Fitting a minibinder to a UspA domain protein

How does a small helical protein grip a surface that is part greasy, part charged and largely loop? This site on a UspA domain protein from Pseudomonadota mixes nonpolar side chains with acids, bases and exposed backbone. Burying the first is usually favorable, but polar groups that lose their water need new partners.

The target sequence is: MYSRLLVPLDGSSTANLALHHAAVLARLSGATIILLHIIEEMKHSNGFERPRIYLEEVRPGFLAAGQKLLDEAALWLRQEGLTVETVLLESKGERVSVLIAQQALATGCELVVLGTHGRRGVDRLLLGSDAEQLARIAPVPVMLVRQPHSVIATATPGQGGTPA

The starting binder, 81 residues long, is: SNIEEKFKKEYLKLEAQFGIGLRLITIVGPKKMKEMGKSKKEILEFVEIILQELLEYMEKKGSKDVELFKKLRKKIIKEFQ

Predicted starting complex, target first:
């Protein structure tokens, strides 16, 4: 059974749903959860930031926000009795899918549990580009966790994730 | 980019201090300016101003790499001329 699970986080509801599924698996198997956050600084920087502002405010802000995201998820997992490790990376322009695949190997993870859409995922009927690319290149199995969407047949809200 | 490859060791050393800040100034910003239709002269002026601000920041903070950066700055500016 899986002993180490890699769970990429980006603050999205889909990533949080993936984390909850990974927590269920870890409770059943005794696995360690490896939380990964990748800061996509190239996508959040416009290229015109003044050096002092970038160095004193923008970059420290990205690092602090990423660390806070990991710390909050790790605290929740530890309160659930689970073993957790965290990894914070700056992408440096690399593709998120490549970094996830590399981290799965580097941390000895046997499964990646990933949301199908990240922070920018607005079309729930399509697979996000990072998830699609990871599924093609991953060196280990990938569990894709999809946020449910409303279907016309019923008025029942939310599927695959219980609102908190 | 051609600049990053030419000065790979210097870029890597300075990235330890700045993250991708030097790449933002010398690659991302100029690329966006070119897409906006800015002239070669306008792009050079941007790069000169922002590299000078970075140098002044490094001098104020007492960075040990000021002399390395001064040399690199001159070489980068030539690439935009």
């Amino acid at each position: 059974m899986y002993s180490r699970l890699l769970v990429p986080l980006d603050g999205s509801s889909t990533a949080n749903l993936a984390l909850h599924h990974a927590a269920v698996l870890a409770r059943l198997s005794g696995a360690t959860i490896i939380l990964l956050h990748i800061i996509e600084e190239m996508k959040h920087s416009n290229g015109f930031e003044r050096p002092r502002i970038y160095l004193e405010e923008v970059r420290p802000g990205f690092l602090a926000a990423g660390q806070k995201l990991l710390d909050e998820a790790a605290l929740w997992l530890r309160q659930e009795g689970l073993t957790v490790e965290t990894v914070l990376l700056e992408s440096k322009g690399e593709r998120v899918s490549v970094l996830i695949a590399q981290q799965a190997l580097a941390t000895g993870c046997e499964l990646v549990v990933l949301g199908t859409h990240g922070r920018r995922g607005v079309d729930r009927l399509l697979l996000g580009s990072d998830a699609e690319q990871l599924a093609r290149i991953a060196p280990v199995p990938v569990m894709l966790v999809r946020q449910p969407h409303s279907v016309i047949a019923t008025a029942t809200p939310g599927q695959g994730g219980t609102p908190a | 980019s051609n600049i990053e490859e030419k000065f790979k060791k210097e870029y890597l050393k300075l990235e330890a201090q700045f993250g991708i800040g030097l790449r933002l100034i010398t690659i991302v910003g100029p690329k966006k300016m070119k897409e906006m239709g800015k002239s070669k002269k306008e792009i050079l002026e941007f790069v000169e101003i922002i590299l000078q601000e970075l140098l002044e920041y490094m001098e104020k903070k007492g960075s040990k790499d000021v002399e390395l950066f001064k040399k690199l700055r001159k070489k980068i500016i030539k690439e935009f001329q």

All structures and binding outcomes here are computed, and none has been measured. Each round edits the binder and compares the result with the reference, the best design so far.

What do L12A, I20D and F46L, one edit in each helix, do together? They are predicted to weaken binding. The binder's Ile20 lies against target Glu41, Met42 and Lys92, and its Phe46 against target Phe48, while its Leu12 has no steady partner. The variant cannot be placed reliably, so lost packing and repulsion from Glu41 are only possible explanations.

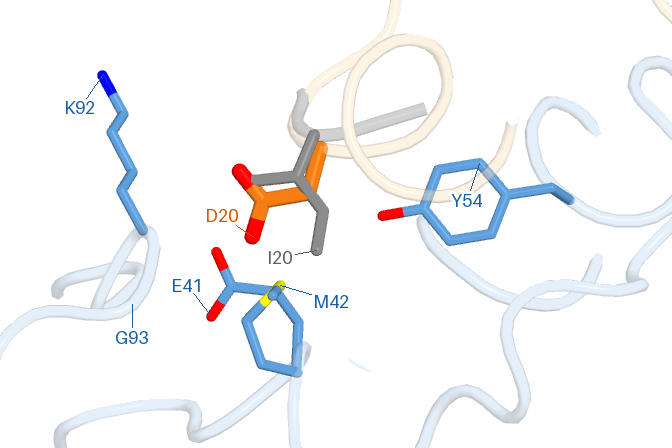
I20D is overlaid on the reference pose, with the old side chain gray, the new one orange, and target residues including Glu41, Met42 and Lys92 blue. The close-ups each come from a single predicted structure, whose polar contacts are dashed; the text follows the consensus of the predictions, so the two can differ.

How does K32S in helix 2 fare? The modelled interaction gets weaker. The lysine hydrogen-bonds to the backbone of target Asn46 and leans on Asn46 and Phe48. Serine is probably too short to do the same, though there is no dependable pose to check.

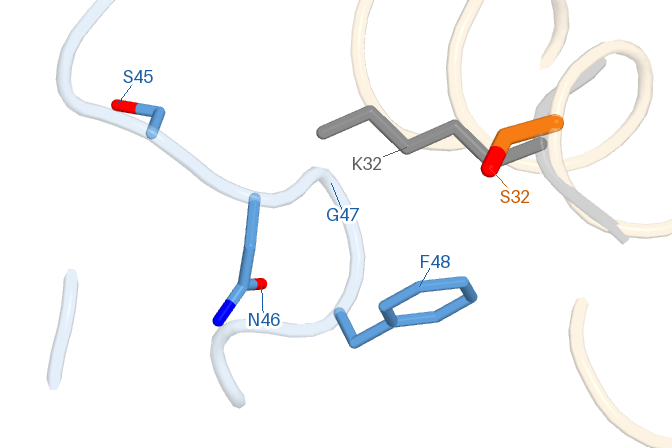
K32S is overlaid on the reference pose beside target Asn46 and Phe48.

What about I50Y in helix 3? It is predicted to strengthen binding greatly, and the variant becomes the reference. Isoleucine meets only target Pro51. Tyrosine keeps that contact, extends to target Phe48 and Arg50, and hydrogen-bonds to the Phe48 backbone. A broad ring with a polar tip seems well matched to a loop offering both nonpolar surface and open backbone.

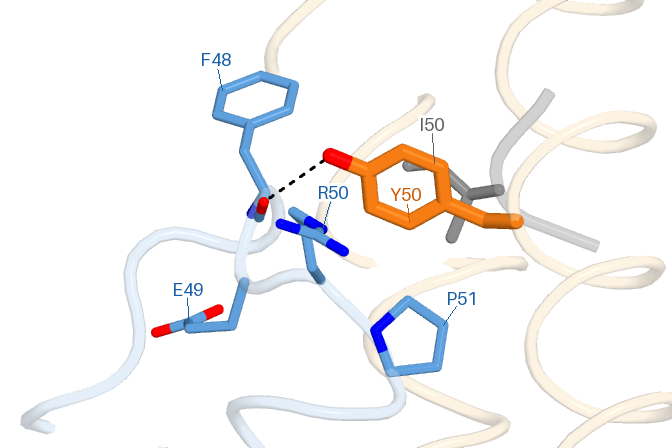
I50Y appears with target Phe48, Glu49, Arg50 and Pro51.

What follows from F18Y and G21A in helix 2? Binding is more likely, by the model, and both edits carry forward. Either ring at position 18 rests on target Leu55, while alanine's methyl group settles against target Tyr54, which glycine only grazes. Nearby, binder Gln17 gains target Leu55 and Arg59, and binder Glu15 loses its salt bridge to target Lys92. Filling a small gap may help, but neither edit is tested alone.

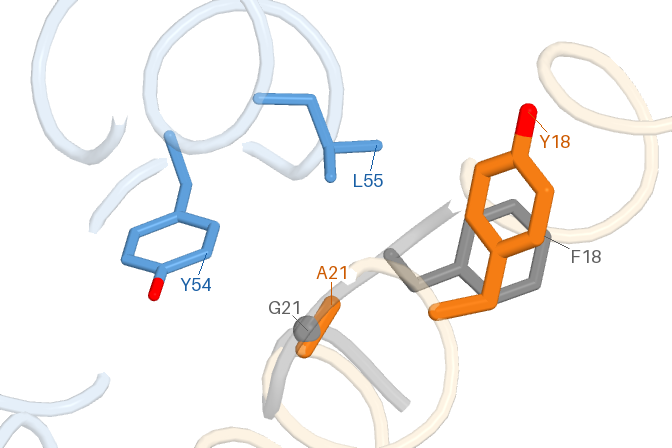
F18Y and G21A are shown with target Tyr54 and Leu55.

Does I49M in helix 3 make a difference? Predicted binding is about the same, so the reference stays. Methionine lies against target Arg50, which isoleucine hardly reaches, but this extra contact apparently adds little.

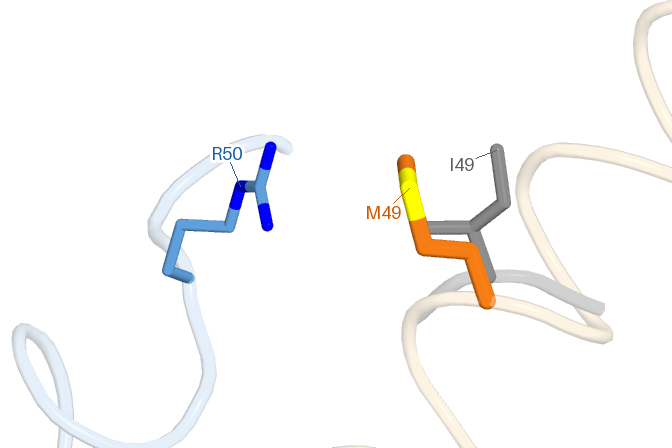
I49M is drawn beside target Arg50.

And A21K? The modelled interaction holds roughly steady, and alanine is retained. Lysine keeps target Tyr54, adds Pro51 and hydrogen-bonds to the backbone of Gly47 and Glu49. Losses elsewhere may cancel these gains, as binder Ile20 leaves target Tyr54 and binder Val28 leaves target Gly47.

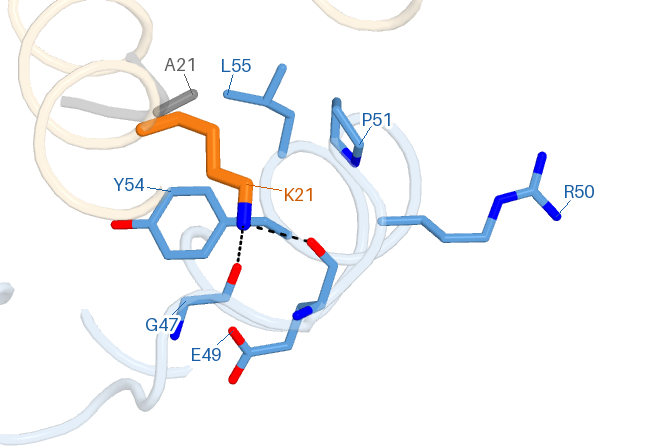
A21K appears with target Gly47, Glu49, Pro51 and Tyr54.

What happens with K32Y and E53W? The design is far less likely to bind, by the model. The edits replace the lysine beside target Asn46 and Phe48, along with a helix 3 glutamate that forms a salt bridge with target Arg50. Tryptophan cannot supply that charge pairing, but the pose is uncertain and either edit could contribute.

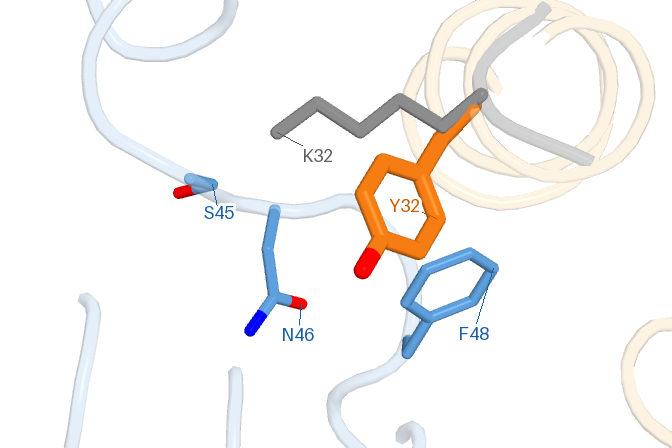
K32Y is overlaid on the reference pose near target Ser45, Asn46 and Phe48.

How do V28K and Y50M combine? They leave predicted binding about level and are not kept. In helix 2, valine touches target Met42 and Gly47, whereas lysine also hydrogen-bonds to the backbone of Met42 and Ser45. Methionine at position 50 holds target Arg50 and Pro51 but gives up tyrosine's packing and hydrogen bond with Phe48. A gain may be masking a loss.

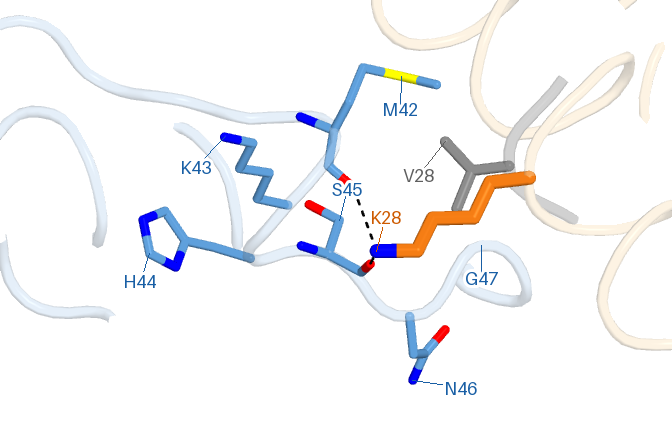
V28K is shown along the target stretch from Met42 to Gly47.

Where does M33V in helix 2 leave things? Modelled binding is essentially unchanged, and the reference keeps methionine. Both side chains reach target Phe48, suggesting that a smaller nonpolar group can serve here.

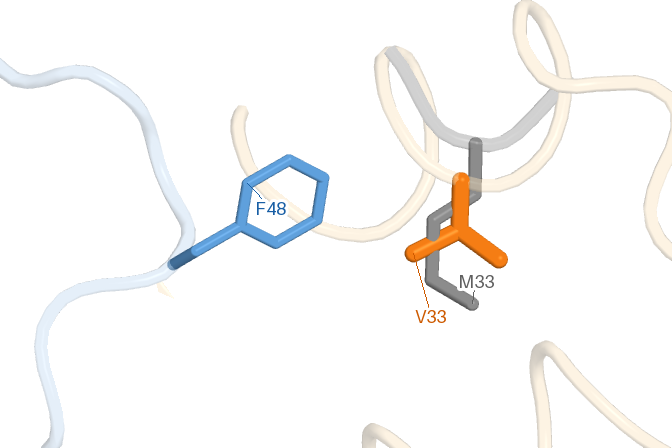
M33V is drawn next to target Phe48.

What is the effect of I20W with F46I? The pair is predicted to weaken binding. Tryptophan picks up target Met42 and Gly93 while dropping Glu90, and isoleucine at position 46 fails to hold target Phe48. The binder's Arg23 and Leu24 also come away from target Met42. The large ring may displace its neighbors, or the missing phenylalanine may account for the drop.

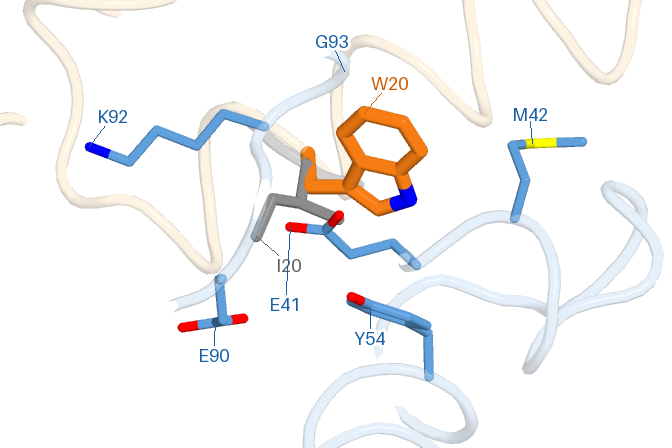
I20W appears among target Glu41, Met42, Tyr54 and Lys92.

How does helix 2 take A16Y, G29F and M33L? The modelled interaction gets weaker. Alanine and glycine scarcely reach the target, while the new tyrosine hydrogen-bonds to target Glu41 and the Lys92 backbone, and the phenylalanine meets target Ser45 and Phe48. Leucine preserves the Phe48 contact. Binder Ile20 and Val28 lose some packing, but the contacts do not clearly explain the result.

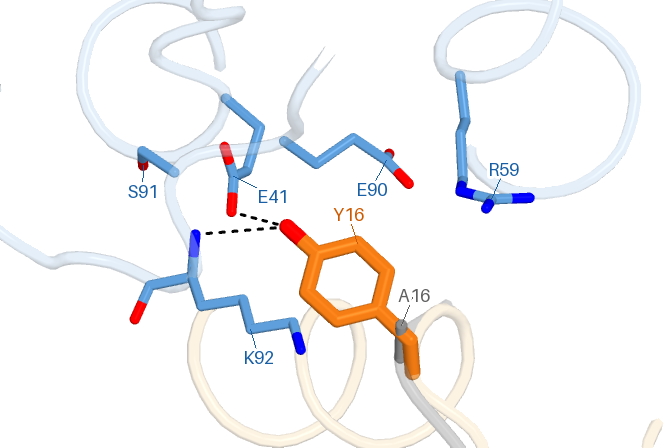
A16Y is shown with target Glu41, Glu90 and Lys92.

What do I49V and E53R bring? Predicted binding falls sharply, and no reliable pose emerges. The original isoleucine only brushes target Arg50, whereas the glutamate pairs with its charge and rests on target Pro51. Turning that attraction into repulsion is the likelier cause, though this round does not separate the edits.

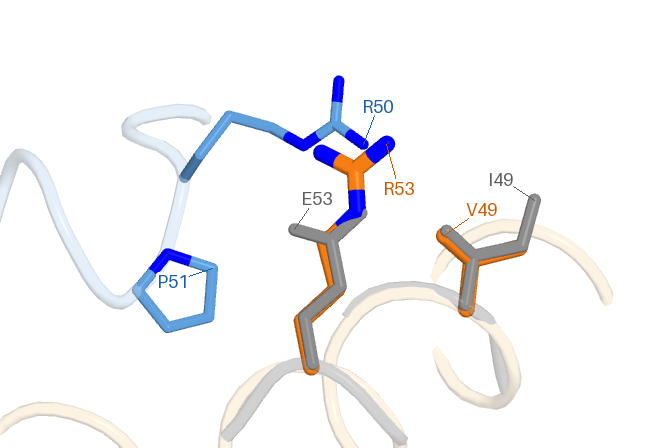
E53R and I49V are overlaid on the reference pose by target Arg50 and Pro51.

What comes of L54W in helix 3? By the model, binding becomes less likely. Leucine sits on target Pro51, and tryptophan spreads onto target Tyr54 and Leu55 too. Despite other gains nearby, binder Tyr18 loses target Leu55, binder Ile20 loses Glu90 and binder Met36 loses Phe48. The added bulk may disturb the surrounding fit.

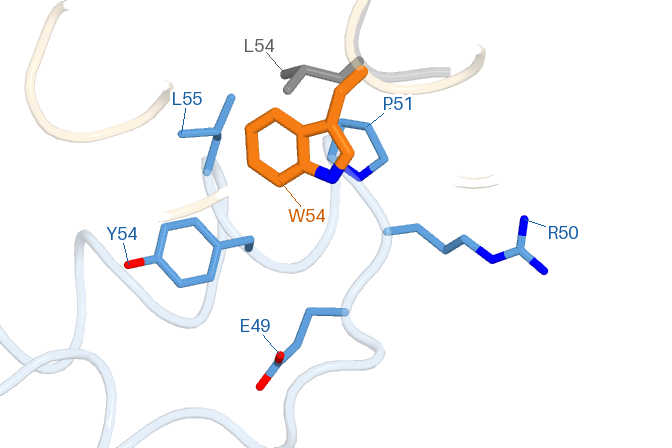
L54W appears with target Pro51, Tyr54 and Leu55.

How about M33W, L54I and Y57E? The modelled interaction gets much weaker. Positions 33 and 54 keep their target partners, Phe48 and Pro51. In helix 3, binder Tyr57 lies across target Arg52, Leu55 and Glu56 and hydrogen-bonds to Glu56. Glutamate gains a salt bridge to Arg52 but puts negative charge beside Glu56. Binder Lys32 also loses its packing against the target loop, so several causes are plausible.

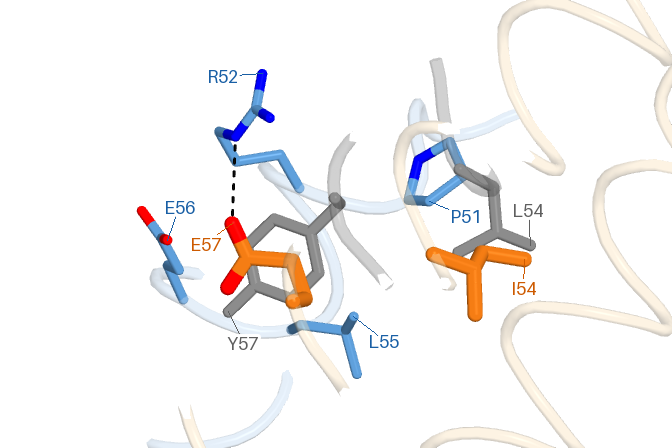
Y57E and L54I are drawn with target Pro51, Arg52, Leu55 and Glu56.

What results from L24K, M33F and E53K? They are predicted to weaken binding severely, leaving no trustworthy pose. In helix 2, a charge replaces the leucine nestled against target Met42, Ser45 and Tyr54, and a ring replaces the methionine beside target Phe48. Position 53 again turns positive opposite target Arg50. Both charge burial and repulsion could be costly.

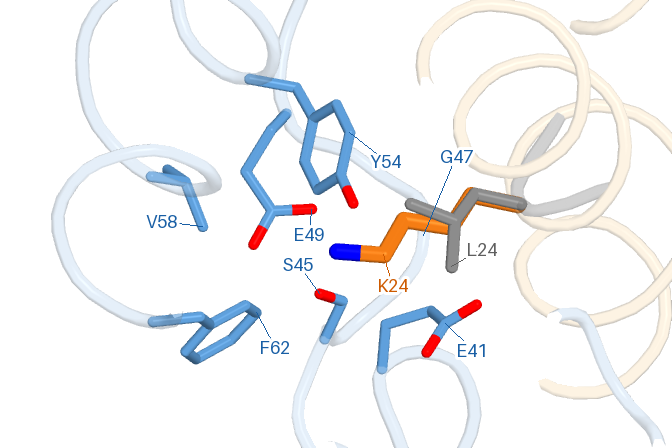
L24K is overlaid on the reference pose among target Ser45, Gly47 and Tyr54.

What does F46V do by itself? Modelled binding weakens. Phenylalanine touches target Phe48, but valine makes no lasting contact with the target. This single edit suggests the ring matters, consistent with the earlier rounds that put leucine or isoleucine here.

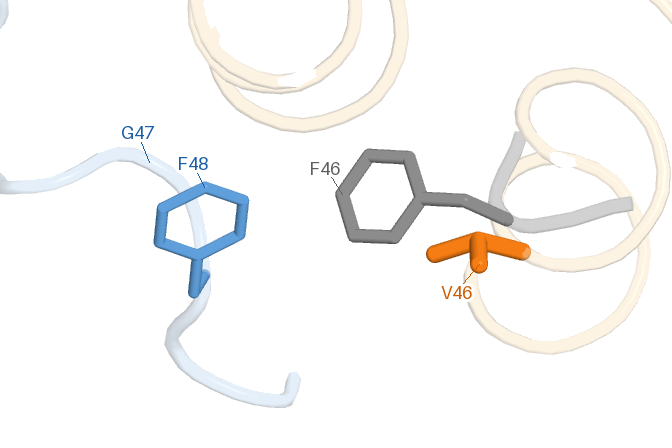
F46V is shown near target Gly47 and Phe48.

How do I20E, V28K and K61H compare with the reference? Together they are predicted to strengthen binding, and all are kept. Glutamate gives up isoleucine's packing on target Glu90 and Lys92 but hydrogen-bonds to target Tyr54 and forms a salt bridge with Arg59, perhaps offsetting the like charges of nearby Glu41 and Glu90. The shorter aspartate tried earlier may not reach these partners, though it also came with the loss of binder Phe46. Lysine at 28 again adds hydrogen bonds to the target's Met42 and Ser45 backbone, while position 61 in helix 3 only skims target Glu56 before and after. No edit can take sole credit.

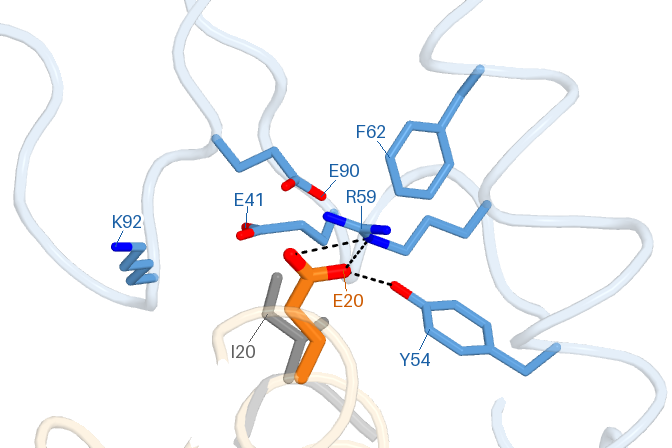
I20E appears with target Glu41, Tyr54, Arg59 and Glu90.

That variant is the best overall, and is predicted to bind far more strongly than the start. It carries F18Y, I20E, G21A, V28K, I50Y and K61H.

Its sequence is: SNIEEKFKKEYLKLEAQYGEALRLITIKGPKKMKEMGKSKKEILEFVEIYLQELLEYMEKHGSKDVELFKKLRKKIIKEFQ

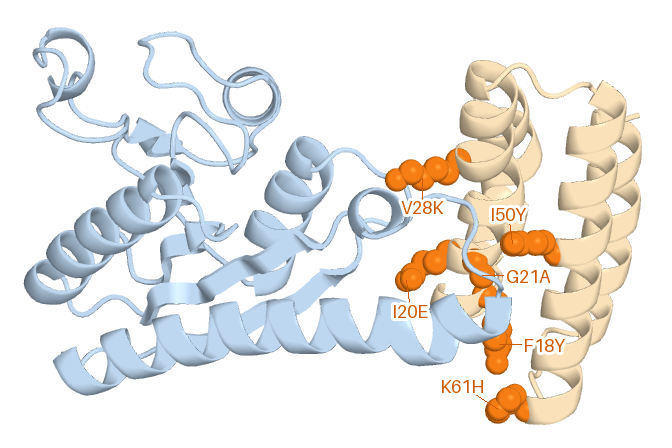
The final complex shows the target in pale blue and the binder in pale orange, with side chains that differ from the start as orange spheres.

The predictions favor a binder that covers the target's Phe48 and Pro51 while hydrogen-bonding to the surrounding backbone. On the binder, Tyr50 does both and has the clearest support. Phe46 supplies an aromatic partner, Lys32 and probably Lys28 supply long hydrogen-bond donors, and position 33 accepts methionine or valine. Around that core, the model favors moderate nonpolar side chains at binder Leu24 and Leu54, binder Tyr18 and Tyr57 against target Leu55, and glutamates at 53 and 20 facing target Arg50 and Arg59, although much of this evidence comes from combined edits.

The predictions argue against shrinking positions 32 or 46, putting tryptophan at 54 or giving up the acid at 53, and more tentatively against charges at 24 or 57. Extra contacts alone are a poor guide, especially when a larger side chain gains them while its neighbors lose theirs.